Side-chain replacements in a minibinder against an Ipomoea nil ankyrin repeat protein

The target is the ankyrin repeat-containing protein At5g02620-like from Ipomoea nil.

Target sequence: MAAPSQALPQNPDDFCKYRPLYRAILAANWEQALIFFNHDASSIQSPLTNDLETALHVGAKAGNASFMEKLVSLLSDHELGPRDVYGLTPLHIAARHGNIEVAHILVGRNSNLLYLQDNNGSFAIHYAVTNNLPKSKEAFVYFLGVTRDDEYGHPNPYAGPSGVSILVNLILYKFYGTYTVHTRPPPTISYPS

Starting binder sequence: SEEIDERTQELFRQLRPLFKEYYKILSKAGGNPSPEEQEQLDELEDKMADHIDEYLEFIESLQ

Folding the sequences together gives this model.
């Protein structure tokens, strides 16, 4: 029998010691983050919050490319896809926040991250199209350019319900310019069964 | 369902180069496109809308 999963802290107080690290990452303060890592090397990969966010997740949310380049340099390509409590990898987080430079850093180290699915079966590209934030449209173009439909050995993000969901959001949030202003009706797309 | 999957994937293949060019022009223009750039954007929008319309007509035909 394989070894059981290590139990993770479930109490908010269990993460108090990581507050300085968490704040350093959000502020893109590499010097303070590195000081913390040097005193507690396990913190480089440890969950820092109750949602099981790691330093990579927090850095991907914060979106500072210089900080992320330094952080990923401490990690191997295989270590760039930790999952939070929702199954989101740092690449999913970068997509959700439109942090294209961070996404590029992660994908450049490990393109397989594009094909990892969260707990709902969603890929990172899906999160680039779920809102109308200022950088969402540019992030979607980035992910559309790097996410392939023919990568052997990987699920196809453009197939099935995933593909339809991306398309519906693309149309709803007007990612192709002024489609609805050109007097075409809003699309109604039935979900395939 | 297989027909829908194939058509959906083909639509993304048709849209991908159009999206890339569209946002390349917008980025270069900085939100204030020249008359020539605006004509290019309009043409790309029309092409994208035509592909989406063809897809939606296909989907409606499967009722």
């Amino acid at each position: 029998m394989a070894a059981p999963s290590q139990a993770l802290p479930q109490n908010p107080d269990d993460f108090c010691k990581y507050r300085p690290l968490y704040r350093a990452i959000l502020a893109a303060n590499w010097e303070q983050a590195l000081i913390f890592f040097n005193h507690d090397a396990s913190s480089i990969q440890s969950p820092l919050t109750n949602d099981l966010e790691t330093a990579l997740h927090v850095g991907a949310k914060a979106g500072n490319a210089s900080f992320m380049e330094k952080l990923v340099s401490l990690l191997s390509d295989h270590e760039l896809g930790p999952r939070d409590v929702y199954g989101l990898t740092p690449l999913h987080i970068a997509a959700r926040h439109g942090n294209i430079e961070v996404a590029h850093i992660l994908v450049g180290r490990n393109s397989n991250l594009l094909y990892l699915q969260d707990n709902n079966g969603s890929f990172a590209i899906h999160y680039a199209v779920t809102n109308n934030l200022p950088k969402s449209k540019e992030a979607f173009v980035y992910f559309l350019g790097v996410t392939r439909d023919d990568e052997y050995g990987h699920p196809n993000p453009y197939a099935g319900p995933s593909g339809v969901s991306i398309l519906v959001n693309l149309i709803l949030y007007k990612f192709y310019g002024t489609y609805t202003v050109h007097t075409r009706p809003p699309p109604t797309i039935s979900y395939p069964s | 369902s297989e027909e829908i999957d194939e058509r959906t994937q083909e639509l993304f293949r048709q849209l991908r180069p159009l999206f890339k060019e569209y946002y390349k022009i917008l980025s270069k223009a900085g939100g204030n496109p020249s008359p020539e750039e605006q004509e290019q954007l309009d043409e790309l929008e029309d092409k994208m809308a035509d592909h989406i319309d063809e897809y939606l007509e296909f989907i409606e035909s499967l009722q």

All structures and outcomes described here are computed, and none has been checked by experiment.

With Y23->H, A49->M and I59->V introduced into the starting binder, predicted affinity rises. The pose shifts, and in helix 1 the ring at position 23 leaves target K137, V141 and F175 for Y142. In helix 2, the longer M49 lies against target F175, Y176 and R184, where alanine met Y179 and R184. Position 59 has no lasting contact. Added nonpolar contact may help, but no replacement is isolated. This variant becomes the template, the best design so far, on which the next is built.

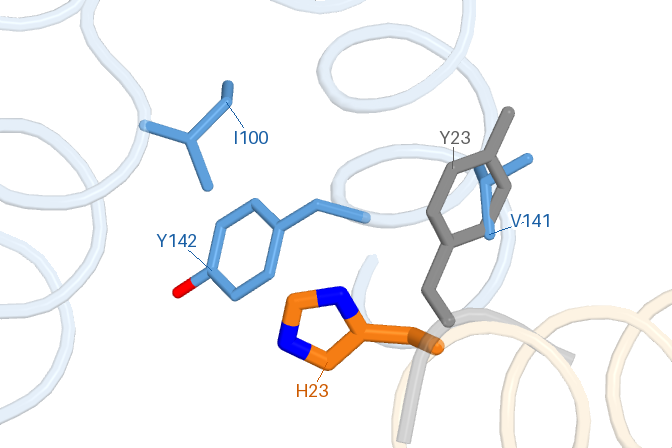
Y23->H near target I100, V141 and Y142, with the old side chain in gray, the new in orange and target residues in blue. These views use one predicted model apiece and draw its polar contacts as dashes; some don't hold up in repeat predictions, and the text doesn't count them.

In predicted binding, the variant with I52->L, L56->R and Q63->N is severely impaired, and is dropped. The template's I52 rests on target I171 and F175 and its L56 on P187, while Q63 has no stable partner. The variant cannot be placed reliably, so its contacts are unknown. Reshaping one nonpolar contact and putting a charge into another may disrupt this face of helix 2.

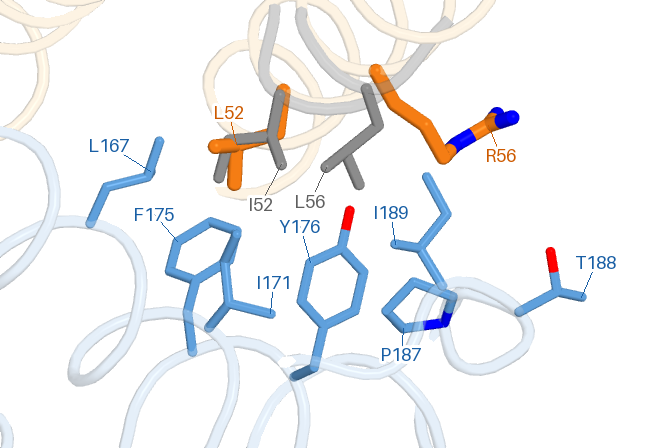
L56->R and I52->L with target L167, I171, F175, Y176 and P187 to I189.

Once F12->W, E45->K, V59->Q and Q63->R are made, binding is expected to fall far below the template's. In a shifted pose, W12 keeps the phenylalanine's contacts with target L144, Y158, I166 and L167, adding F140 and a hydrogen bond to the G163 backbone. The previously free positions 59 and 63 reach target T188 to S190. However, K45 touches target Y176 in place of the glutamate's salt bridge to K137, and binder R13 loses its bridge to target D149. The new contacts evidently do not compensate, and the template stays.

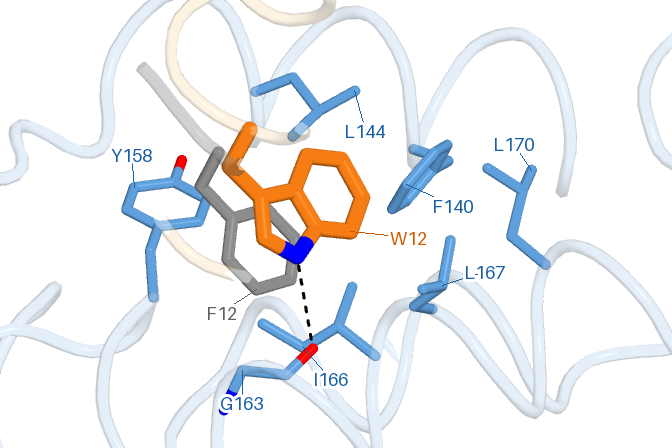
F12->W among target F140, L144, Y158, G163, I166, L167 and L170.

Relative to the template, F19->R, K20->R, E45->K and D50->N make a much poorer predicted binder, which is discarded. F19 had covered target F140, V141 and L144, and K20 had touched G145. In a different pose, both arginines pair with target D149, and R19 also meets L144 and Y158. K45 moves to target V141, and position 50 loses a marginal contact with R184. Arginine probably suits the nonpolar patch under F19 poorly, although the other replacements may contribute.

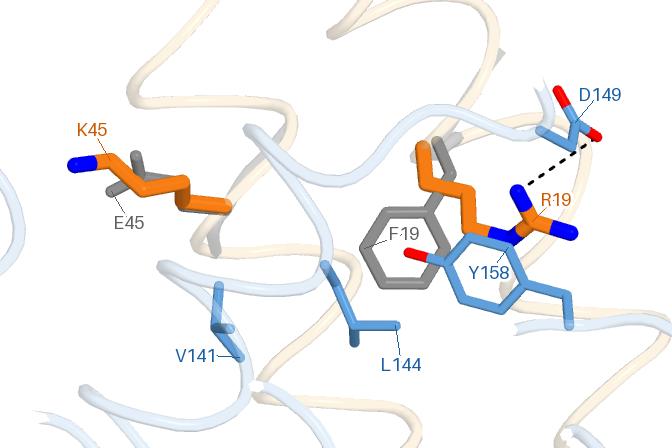
F19->R and E45->K with target V141, L144, D149 and Y158.

With I4->P, R13->S, K20->E and V59->T introduced, predicted affinity drops sharply, and the template is kept. No dependable pose emerges. Serine is too short and lacks the charge to reproduce the salt bridge from R13 to target D149, and E20 reverses the charge beside target G145. Positions 4 and 59 had no consistent contacts, though proline could disturb the start of helix 1.

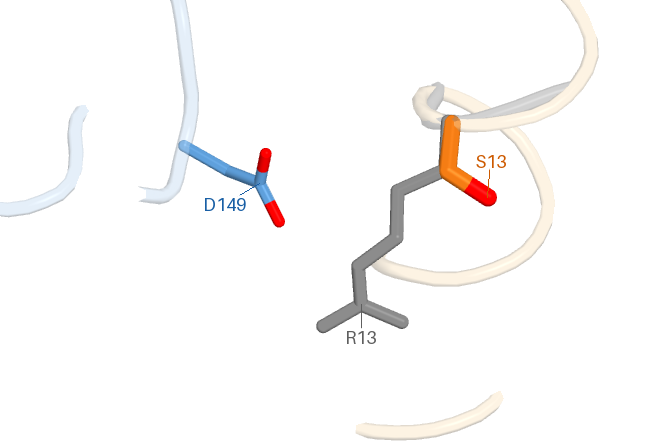
R13->S beside target D149, with the variant laid onto the template's pose.

Binding in the variant with H23->Y, I25->V, M48->I and M49->A is predicted to be greatly weakened, so it is set aside. The pose shifts, and Y23 leaves target Y142 for its original partners K137, V141 and F175. Both methionines had lain against target F175; I48 now meets Y176, which A49 only grazes. Position 25 stays off the interface. Binder R16 also loses its salt bridge to target D149. Shortening both methionines is a plausible cause, but cannot be separated from the change at 23.

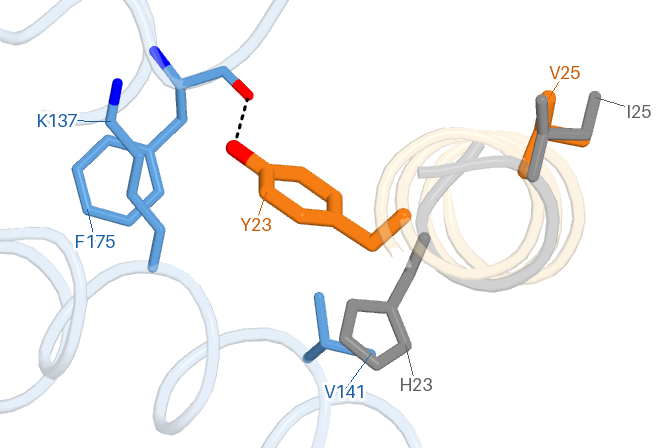
H23->Y and I25->V with target K137, V141 and F175.

After D5->T, F12->Y and D53->M, binding is expected to decrease steeply, and the template stands. The variant's placement is uncertain. In the template, D5 hydrogen-bonds to the target G160 backbone and D53 pairs with target R184. Besides removing these carboxylates, the variant adds a hydroxyl to the ring at 12, which may be costly among target L144, I166 and L167.

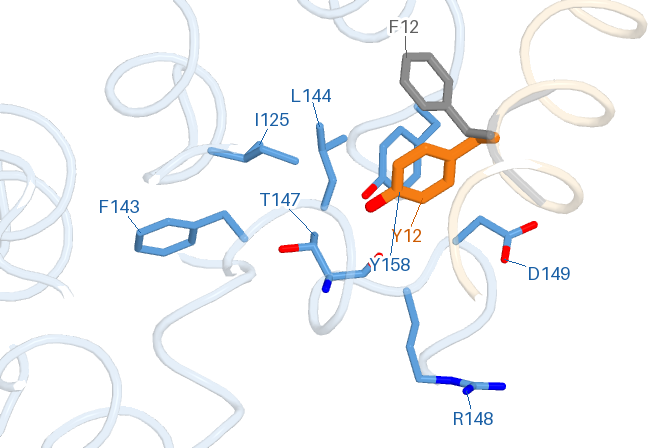
F12->Y laid onto the template's pose, near target I125, F143, L144, T147 to D149 and Y158.

Compared with the template, R13->N, R16->K and L26->N give a far weaker predicted binder, which is not retained. Both arginines had formed salt bridges with target D149, R16 also lying along G145 and R148, while L26 rested on target E138. There is no trustworthy pose to inspect. Asparagine removes one charge and lysine offers fewer hydrogen bonds than arginine, so the hold on D149 probably suffers.

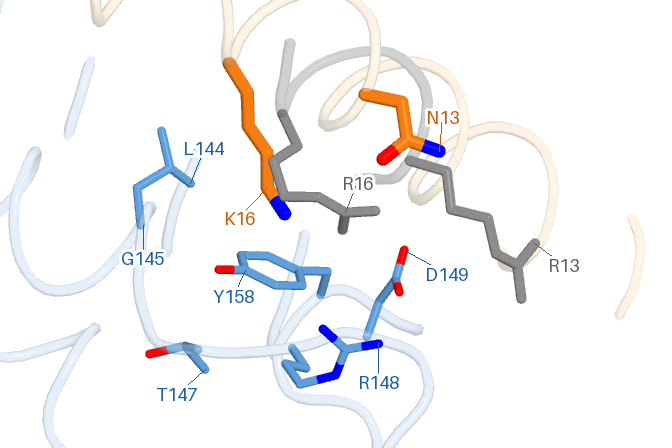
R16->K and R13->N with target L144, G145, T147 to D149 and Y158.

With R13->K, K20->R and E45->M introduced, predicted affinity holds about steady, and the template is unchanged. K13 preserves the salt bridge to target D149, and R20 adds a backbone hydrogen bond to the existing contact with target G145. M45 trades the bridge to target K137 for nonpolar contact with F175 and Y179. Positions 13 and 20 thus appear to accept either basic residue, and the K137 bridge seems replaceable.

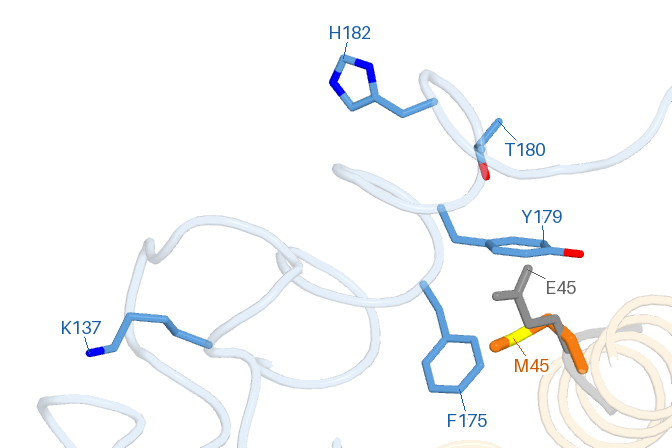
E45->M with target K137, F175, Y179, T180 and H182.

In predicted binding, the variant with T8->I, Y22->L and D53->A is essentially unchanged, and is not adopted. I8 settles against target L167, which threonine only brushed. L22 keeps the tyrosine's contact with target V141 but gives up its hydrogen bond to K137, and A53 forfeits the salt bridge to target R184. A nonpolar gain may be offsetting polar losses.

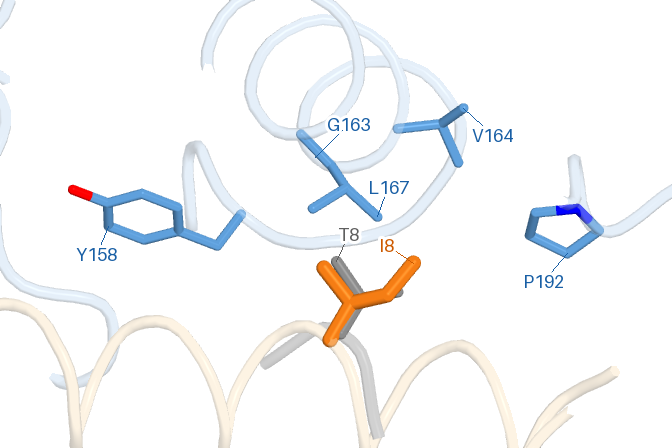
T8->I with target Y158, G163, V164, L167 and P192.

Once K20->E, D50->Y and L56->I are made, binding is expected to drop well below the template's, and the variant is rejected. I56 still meets target P187, and Y50 finds no partner where aspartate had skimmed R184. E20 largely withdraws from target G145, as does binder R16. These modest changes do not fully explain so large a loss. Both variants carrying E20 fare badly, however, perhaps because its charge is unwelcome near target D149.

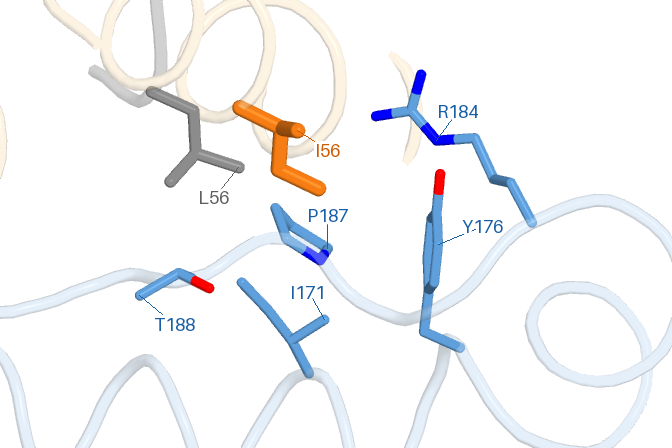
L56->I with target I171, Y176, R184, P187 and T188.

Against the template, Y22->V, I52->R and Q63->F yield a much worse predicted binder with no reliable pose, and none is kept. Valine shortens a side chain that reached target K137 and V141, while position 63 had no regular contact. Since leucine was tolerated at 22, the likelier problem is the charge at 52, where isoleucine met the nonpolar target residues I171 and F175.

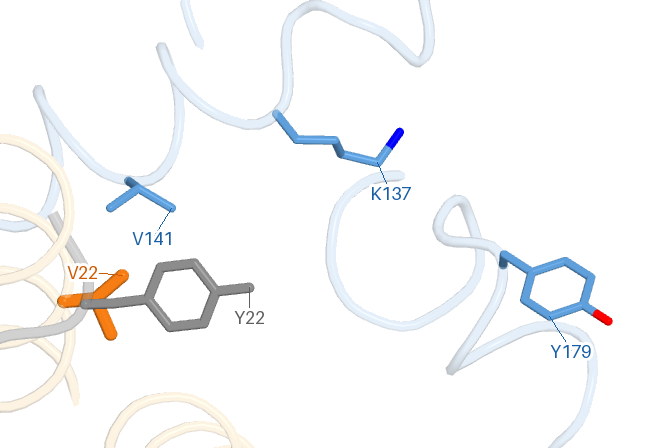
Y22->V with target K137, V141 and Y179.

With T8->I, Y22->L, E54->A and Y55->F introduced, predicted affinity rises, and this variant becomes the template. I8 again gains target L167, and L22 keeps V141 while releasing K137. F55 stays on target L167 without the tyrosine hydroxyl, position 54 remains out of contact, and binder I52 moves from target I171 to L170. The first two replacements gave no net gain alongside D53->A, so the difference presumably comes from retaining D53, a less polar ring beside L167, or the helix-favoring A54.

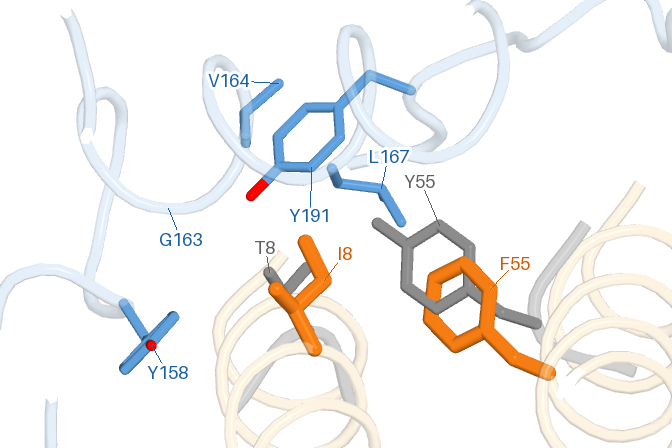
T8->I and Y55->F with target Y158, G163, V164, L167 and Y191.

Binding in the variant with Q9->P, H23->Y and K47->Q is predicted to improve, and it becomes the new template. P9 keeps contact with target Y158 but loses the glutamine's hydrogen bond to N156 and its contact with A159. Position 47 touches nothing consistently. The pose shifts, and where histidine met only target Y142, Y23 also reaches I100 and E138 and hydrogen-bonds to H104. Binder R16 gains a hydrogen bond to the target T147 backbone. Earlier tyrosines at 23 lay by target K137 and F175 instead, so any benefit probably depends on the pose.

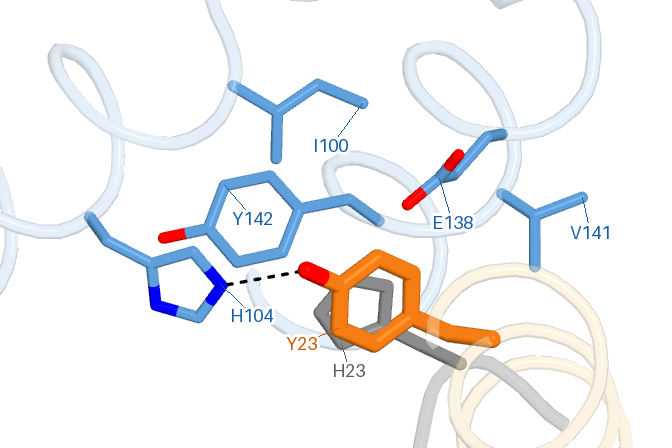
H23->Y with target I100, H104, E138, V141 and Y142.

After Y23->H, S27->K and F58->W, binding is expected to decrease relative to the template, which is retained. The pose shifts and H23 keeps only target Y142, losing I100, E138 and the hydrogen bond to H104. Binder M48 also leaves target L170. Position 27 only grazes target E138 and position 58 has no stable contact, before or after. This points to the smaller ring at 23 as the likely cause.

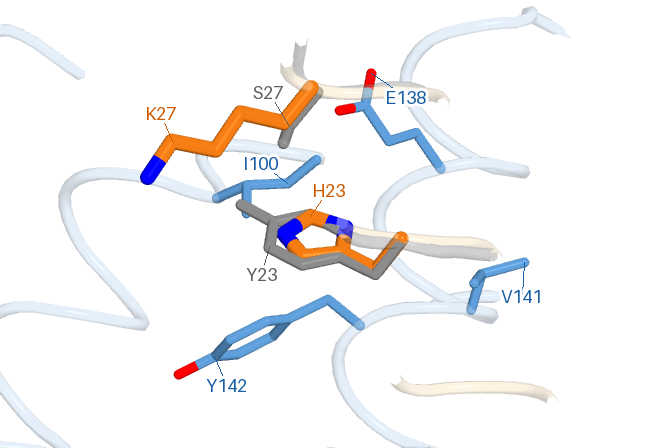
Y23->H and S27->K with target I100, E138, V141 and Y142.

The best design overall is the variant that introduced Q9->P, H23->Y and K47->Q. It is predicted to bind far better than the start, through a confidently modelled interface. Its net replacements are T8->I, Q9->P, Y22->L, K47->Q, A49->M, E54->A, Y55->F and I59->V.

Final binder sequence: SEEIDERIPELFRQLRPLFKELYKILSKAGGNPSPEEQEQLDELEDQMMDHIDAFLEFVESLQ

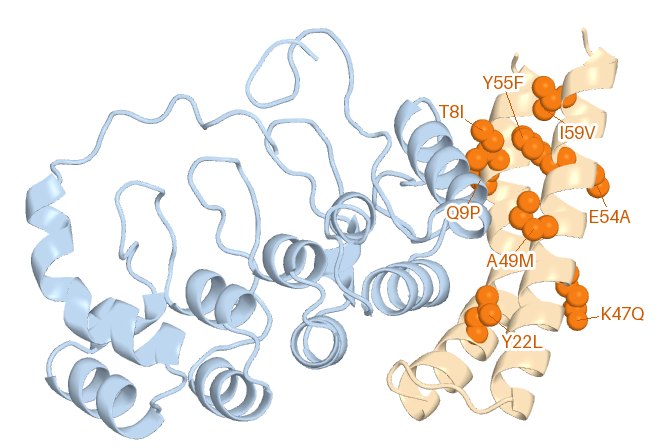
The final complex, with the target in pale blue, the binder in pale orange and side chains that differ from the start as orange spheres.

For this target, the predictions favor a nonpolar face over L144, Y158, I166, L167, L170 and I171, supplied by binder I8, F12, F19, M48, I52 and F55. They favor basic side chains at binder 13 and 16 to pair with target D149, and another at 20 beside G145. Tyrosine is preferred at binder 23 when it can reach target I100, H104 and Y142. At the edges, binder L26 covers target E138 and V141, while E45 and M49 engage target K174.

The predictions argue against arginine at binder 19, 52 or 56, larger or more polar rings at 12, neutral residues at 13, glutamate at 20, lysine at 45, and shortening both methionines at 48 and 49. Each was tried only alongside other replacements, so these cautions remain inferences.